# Editing a nanobody against an RNase III domain-containing protein

The target is an RNase III domain-containing protein from Candidatus Marsarchaeota group 2, possibly a single domain of it: MSAKPIFLDKKYTVVGDAVLNAAATLSTVAVGHPKSIRVKNRVLSQAFKRLDIAKPPHHDSHVLAEMYEGLVGFAYLDLGISFESLTSNLLEQIKNGHKEEEVYTEFLKTLFEEVKRKV

The starting nanobody, numbered sequentially along its chain: EVQLVESGGGVVQPGGSLRLSCAASGFTLSEYISYWYRQAAGIERELIASITRDGRTRYVDSVKGRFTISRDNSENTMYLQMNSLRAEDTGLYYCAAQLIENLGEPPYWGQGTLVTVSS

Predicted structure:
Amino acid sequence: MSAKPIFLDKKYTVVGDAVLNAAATLSTVAVGHPKSIRVKNRVLSQAFKRLDIAKPPHHDSHVLAEMYEGLVGFAYLDLGISFESLTSNLLEQIKNGHKEEEVYTEFLKTLFEEVKRKV
Amino acid sequence: EVQLVESGGGVVQPGGSLRLSCAASGFTLSEYISYWYRQAAGIERELIASITRDGRTRYVDSVKGRFTISRDNSENTMYLQMNSLRAEDTGLYYCAAQLIENLGEPPYWGQGTLVTVSS
Repeated sequence: MSAKPIFLDKKYTVVGDAVLNAAATLSTVAVGHPKSIRVKNRVLSQAFKRLDIAKPPHHDSHVLAEMYEGLVGFAYLDLGISFESLTSNLLEQIKNGHKEEEVYTEFLKTLFEEVKRKV
Repeated sequence: EVQLVESGGGVVQPGGSLRLSCAASGFTLSEYISYWYRQAAGIERELIASITRDGRTRYVDSVKGRFTISRDNSENTMYLQMNSLRAEDTGLYYCAAQLIENLGEPPYWGQGTLVTVSS
């Protein structure tokens, strides 16, 4: 039996990585500046650190970035939060004028509120 | 001591039914998000159903309409009614429970109950 948080399960982190970067890339098309995006682990880890959630003891920044991706993957695969919904959330944060780190922080906070409602 | 104990697994023919139970001790199950997962041989454990603290249920597509999750708060027990069973439903079935504020930590897990669907 795994002793890991659900968000660290590899199926969630792998899918979340793909889905998040696809949503980020699509948002650049929507704002007229098409560009392939791979969100940096530092941005993800800082955003996850600010989330009001219990964190594993003895974690490092790589673990927090994986938790970010795992939360996205869990929401997508198990809670049925669609790619369109994820992209709309992200685009809304971009349109609110947030800088990159704030965009991913607010994206995650909004997503986590939806996750809490659905679980 | 916190514990989840599954029961009700067994051998059943295709088209048959089983009812799984997950009895909780050491905590009040209705204060937790509760899940059923299953694991077939060679496949990672998958979430198949969940029930929220306020009783809302969710199912993956492969079990919708066939499986029903429920909770009896007076018995501190949740159930999975499995109808119209198919060979692909064969596997170990686990229950899990987690507080929403602790989604970043491992859930409590049961030890699993085996369901075999075969002629």

All structures and binding outcomes here are computed predictions, and none has been measured.

1. G104I+P107D, a pair of edits in the binder's CDR3 loop, is predicted to weaken binding relative to the starting nanobody, the initial parent sequence. A flexible glycine becomes a branched hydrophobic residue, and a rigid proline becomes an acid. Neither parent nor mutant is placed reliably on the target, so contacts cannot explain the loss.

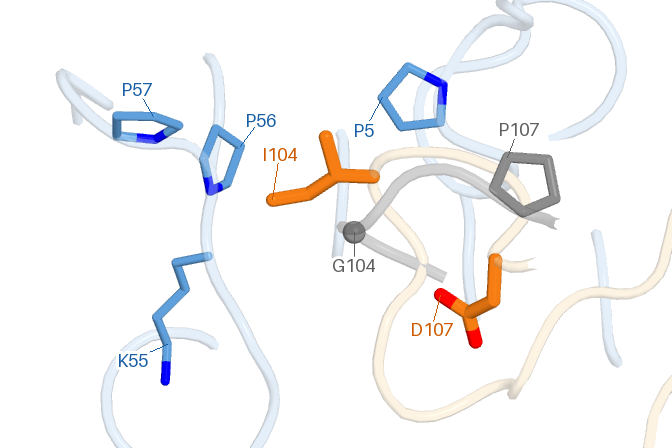
G104I+P107D near target P5, K55, P56 and P57, with the old binder laid onto the new pose, old side chains in gray, new ones in orange and target residues in blue. Only one of the repeated predictions is pictured each time, with dashes for its possible hydrogen bonds; the description keeps to bonds found in a majority of the models.

2. L103W comes out behind in the prediction. Tryptophan offers more hydrophobic surface than leucine at this CDR3 position, but the extra bulk leaves the binding geometry uncertain.

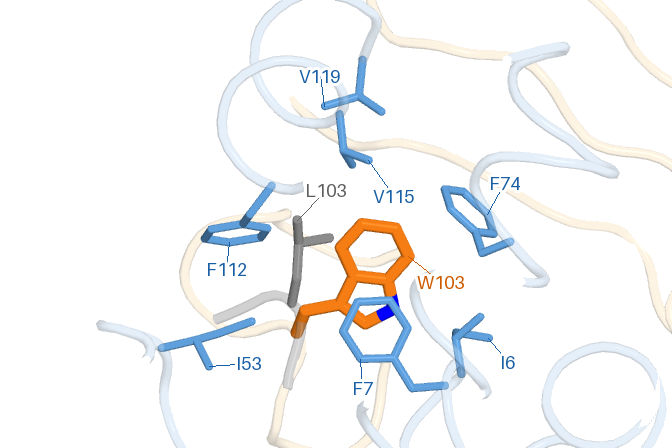
L103W with target F7, I53, F74 and F112.

3. R56W is predicted to be damaging. It trades a flexible, positively charged CDR2 side chain for a broad aromatic one, with no trustworthy interface to interpret before or after.

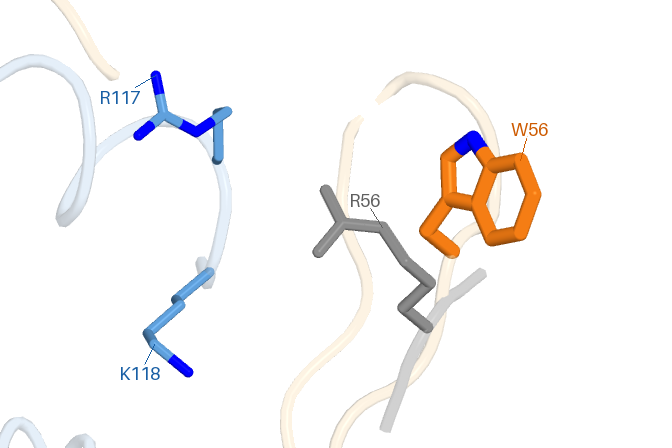
R56W beside target R117 and K118.

4. G104V gives a predicted loss. Both mutants with a branched residue here fall behind, which may mean that CDR3 needs glycine's backbone freedom, although the modelled complexes are too uncertain to confirm it.

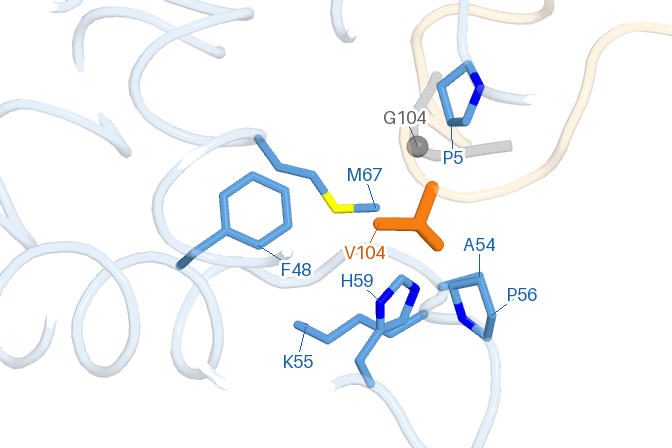
G104V among target P5, A54, K55 and P56.

5. The I100D mutant is predicted to bind more weakly. Aspartate is much harder to bury than isoleucine, so CDR3 may be losing a useful hydrophobic group, but there are no dependable contacts to compare.

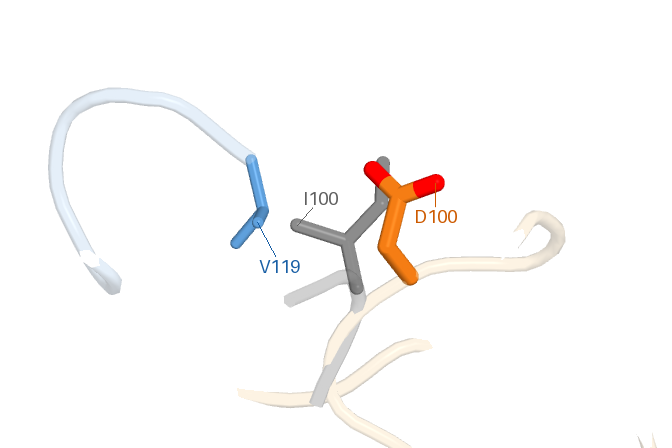
I100D near target V119, with the old binder laid onto the new pose.

6. R56Q+P107T falls behind the parent sequence in the prediction. It removes a charge from CDR2 and a backbone constraint from CDR3. The binder's placement stays unresolved, and the two effects cannot be separated.

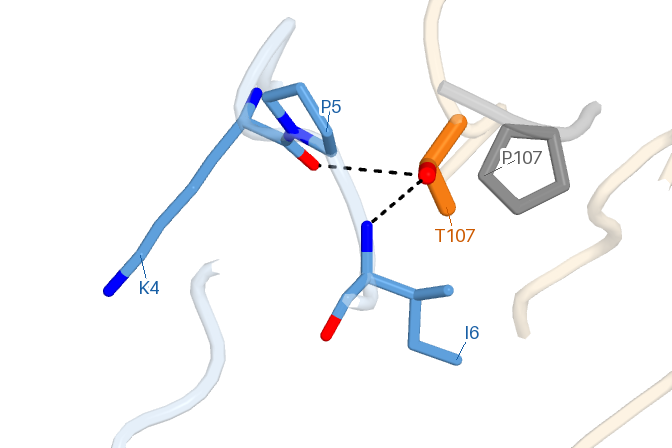
P107T with target K4, P5 and I6.

7. P107L is predicted to weaken binding. Leucine keeps the position nonpolar but lacks proline's ring. Aspartate and threonine here also belong to losing mutants, which hints that the ring matters, though no reliable structure shows why.

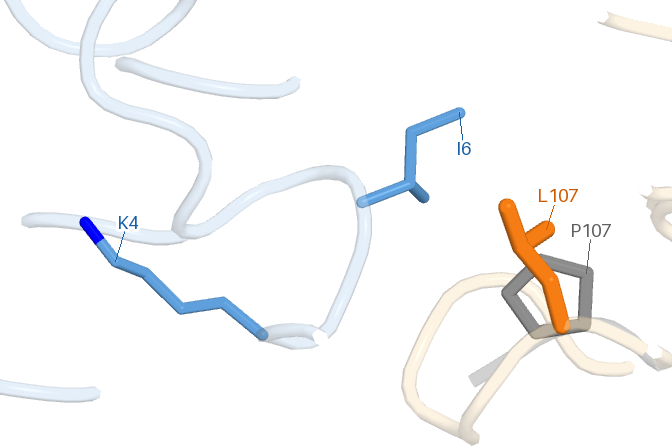
P107L beside target K4 and I6.

8. For P106F, the prediction is a loss. An aromatic side chain replaces the neighbouring CDR3 proline without settling the binder on the target. The starting nanobody remains the parent sequence.

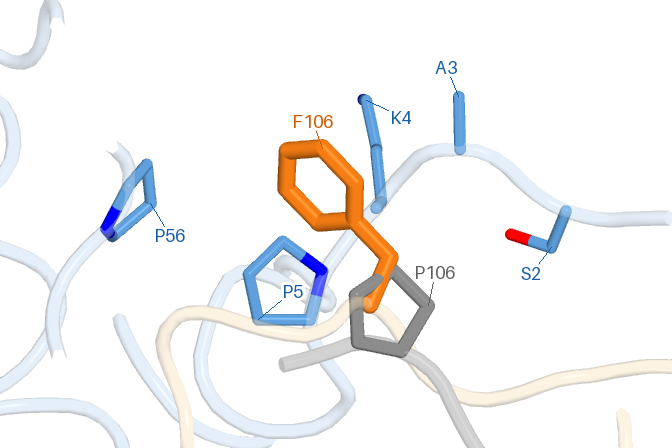
P106F near target S2, A3, K4, P5 and P56.

9. E101V+L103Y is predicted to be damaging. CDR3 loses an acid and gains an aromatic ring, and the complex remains ill defined. The result echoes L103W, although here the valine could also be responsible.

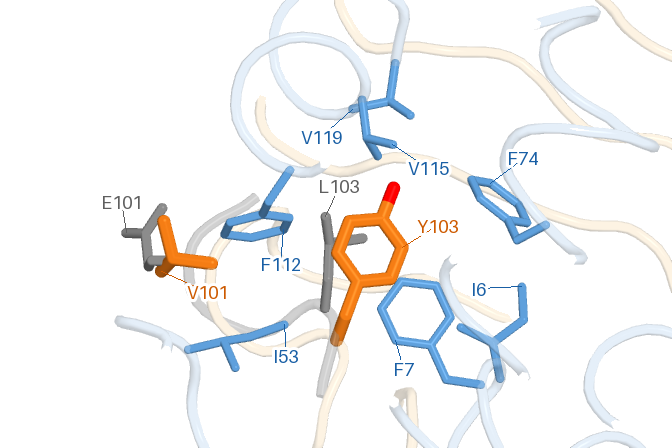
E101V+L103Y with target F7, I53, F112 and V115.

10. L103P brings a large predicted gain and becomes the parent sequence. The binder now adopts a well-defined position, with its P103 nestled against target F7, I53 and F112. Leucine and tryptophan are hydrophobic too, so oiliness alone is an unlikely explanation. Proline's compact ring probably fits this patch while its restricted backbone holds CDR3 in a suitable shape.

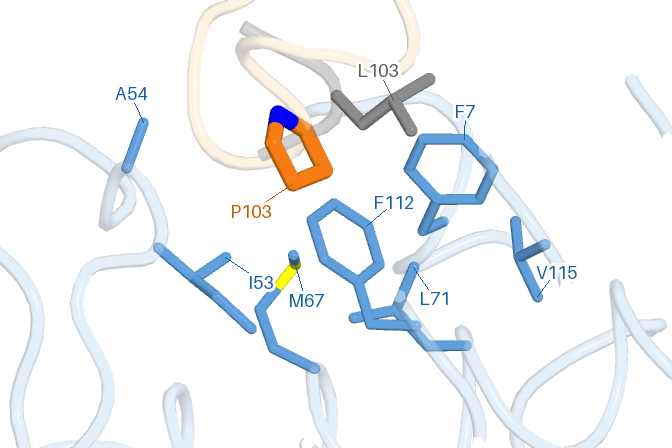
L103P among target F7, I53, A54 and F112.

11. I100E+P103N is predicted to bind far more weakly. In the parent sequence, binder I100 rests against target F7, F112, V115 and V119, next to the patch covered by binder P103. The mutant has no dependable placement at all. Putting a charge and a polar amide against this nonpolar surface is probably costly, as is giving up the proline, but each edit's share is unknown.

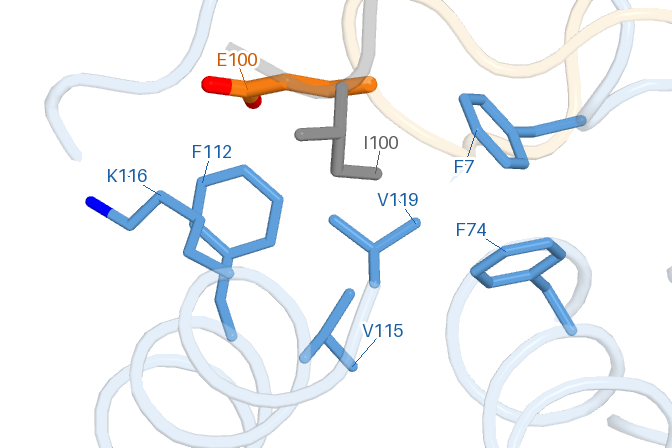
I100E with target F7, F112, V115 and V119, the mutant laid onto the parent's pose.

12. S50H, in CDR2, comes out behind in the prediction. Serine forms a hydrogen bond with target D78, and histidine keeps that bond while adding packing against the same residue. Elsewhere, however, binder L47 loses contact with target Y12, and binder Q98 loses its hydrogen bond to the backbone of target I6. The larger ring seems to gain locally at its neighbours' expense.

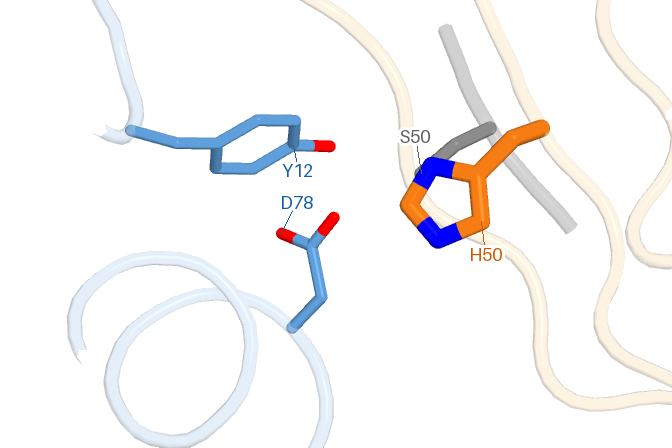
S50H beside target Y12 and D78.

13. Y35N, in CDR1, is a predicted loss. Tyrosine lies against target I6, which the shorter asparagine hardly reaches. Binder Y37 and P107 also lose their packing with that residue, and binder W109 loses a hydrogen bond to the backbone of target S2. New contacts from binder I33 to target I6 and from binder W109 to target A3 apparently do not compensate.

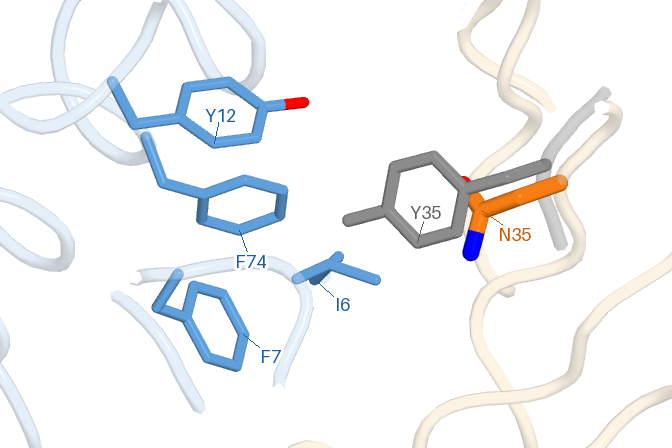
Y35N with target I6, F7, Y12 and F74.

14. D54R is predicted to strengthen binding and joins L103P in the parent sequence. The CDR2 aspartate only grazes target K118 and V119, whereas arginine packs against both and forms a backbone-to-backbone hydrogen bond with target V119. Binder I100 also gains contact with target K116, while binder P106 loses contact with target P57. Closer seating of CDR2 against the end of the target chain plausibly accounts for the gain.

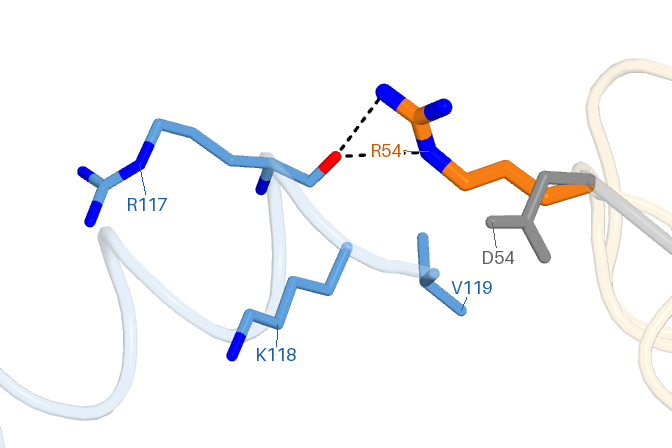
D54R beside target R117, K118 and V119.

15. I33R is predicted to be severely damaging. This CDR1 isoleucine sits against target F7, F74 and V119, and with arginine the binder can no longer be placed reliably. A long, charged side chain probably finds neither room nor a polar partner among these hydrophobic residues.

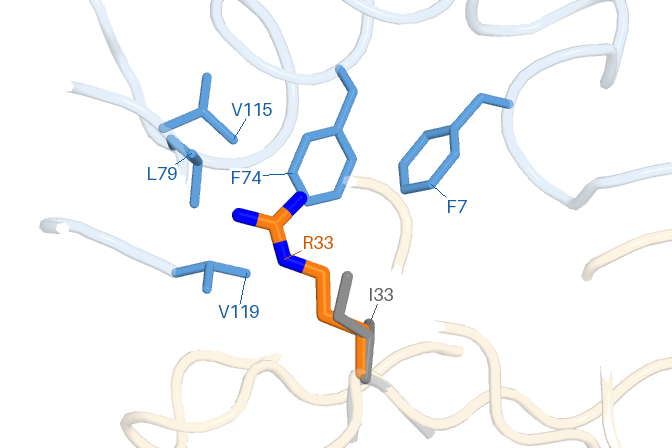
I33R with target F7, F74, L79 and V119, the mutant laid onto the parent's pose.

16. S50R+P107V is predicted to weaken binding. Binder S50 makes only marginal contact with target D78 in the current parent sequence, while arginine forms a salt bridge to it and a hydrogen bond to target Y12. Valine, however, does not keep the proline's contact with target I6. The binder shifts: its Y35 and Y37 leave target I6, and its I33 leaves target F74. In exchange, binder I100 picks up both of those residues and binder Y37 reaches target A3. The new polar bonds apparently do not repay the disturbed packing, which either edit could cause.

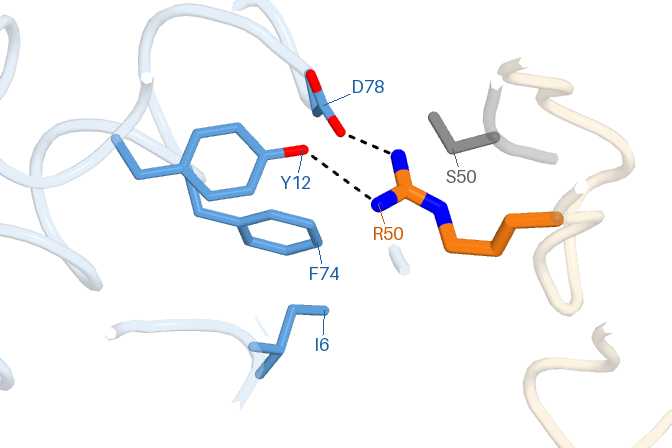
S50R among target I6, Y12, F74 and D78.

17. R54S is predicted to be tolerated, with essentially no change, so the parent sequence keeps arginine. Serine gives up the packing against target K118 and V119, but it retains the main-chain hydrogen bond with target V119 and adds a bond to the backbone of target K118. The advantage over aspartate may therefore come from backbone pairing or removal of the negative charge, with no need for a long, positive side chain.

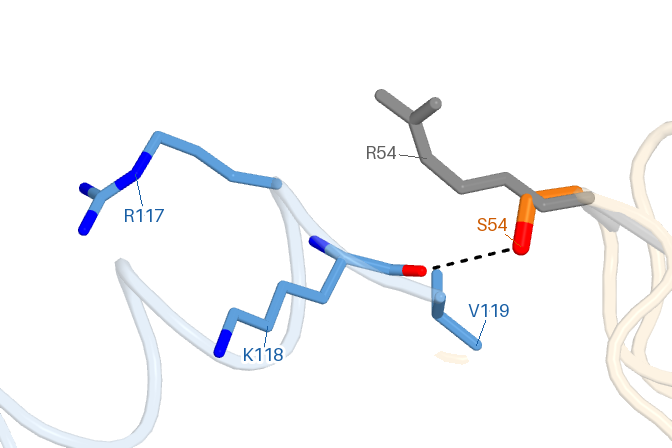
R54S beside target R117, K118 and V119.

18. R58S+N102K is predicted to bind more tightly, and both edits are kept. In CDR2, arginine lies against target D78 and bonds to the backbone of target L77, whereas serine forms hydrogen bonds with target K11 and D78. In CDR3, residue 102 only brushes target A54 as either asparagine or lysine. Binder Y35 gains packing with target Y12, and binder I100 loses its contact with target K116. The contacts suggest that the small hydroxyl suits this charged spot, but neither edit is tested alone, so the gain belongs to the pair.

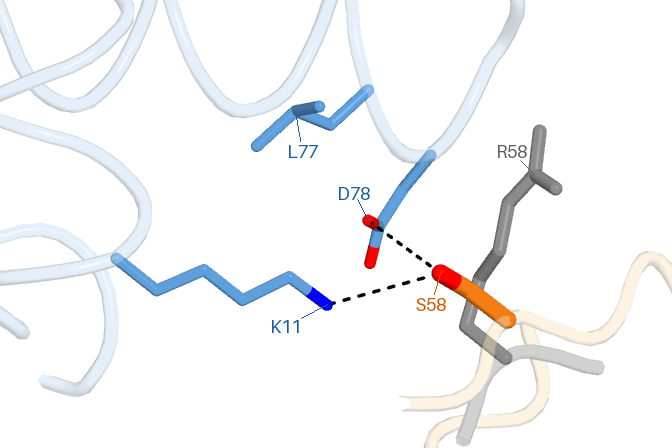
R58S with target K11, L77 and D78.

The best design overall carries D54R+R58S+N102K+L103P and comes out far ahead of the start in the prediction, with a confidently modelled interface: EVQLVESGGGVVQPGGSLRLSCAASGFTLSEYISYWYRQAAGIERELIASITRRGRTSYVDSVKGRFTISRDNSENTMYLQMNSLRAEDTGLYYCAAQLIEKPGEPPYWGQGTLVTVSS

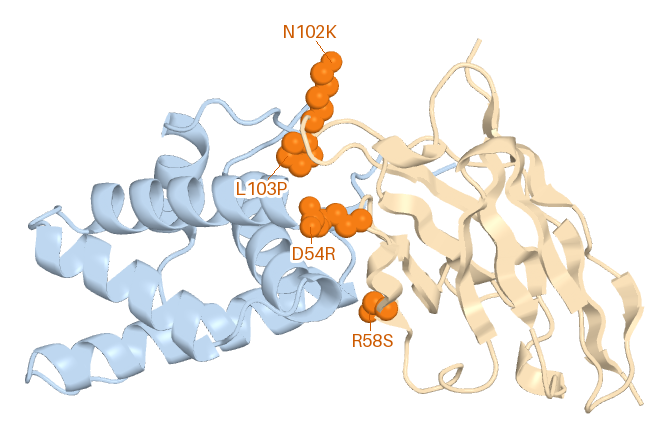
The whole final complex, with the target in pale blue, the binder in pale orange and the side chains that differ from the start as orange spheres.

The predictions favor a binder that covers the target's hydrophobic surface around F7, I53, F74, F112, V115 and V119 with well-fitting nonpolar side chains: isoleucine at binder positions 33 and 100, and proline at 103. Target I6 provides another anchor, surrounded by binder Y35, Y37, Q98, P107 and W109. CDR3 also fares best keeping P106 and G104, whose backbone pairs with that of target A54.

In CDR2, the predictions favor small serines at binder positions 50 and 58 facing target D78, arginine at 56 against target L79, and either arginine or serine at 54, bonded through its backbone to target V119. They argue against charge at binder positions 33 and 100, aromatic bulk at 103, branching at 104, larger residues at 50, and giving up Y35 or the CDR3 prolines. An added salt bridge is no assurance of a predicted gain when the surrounding packing is disturbed.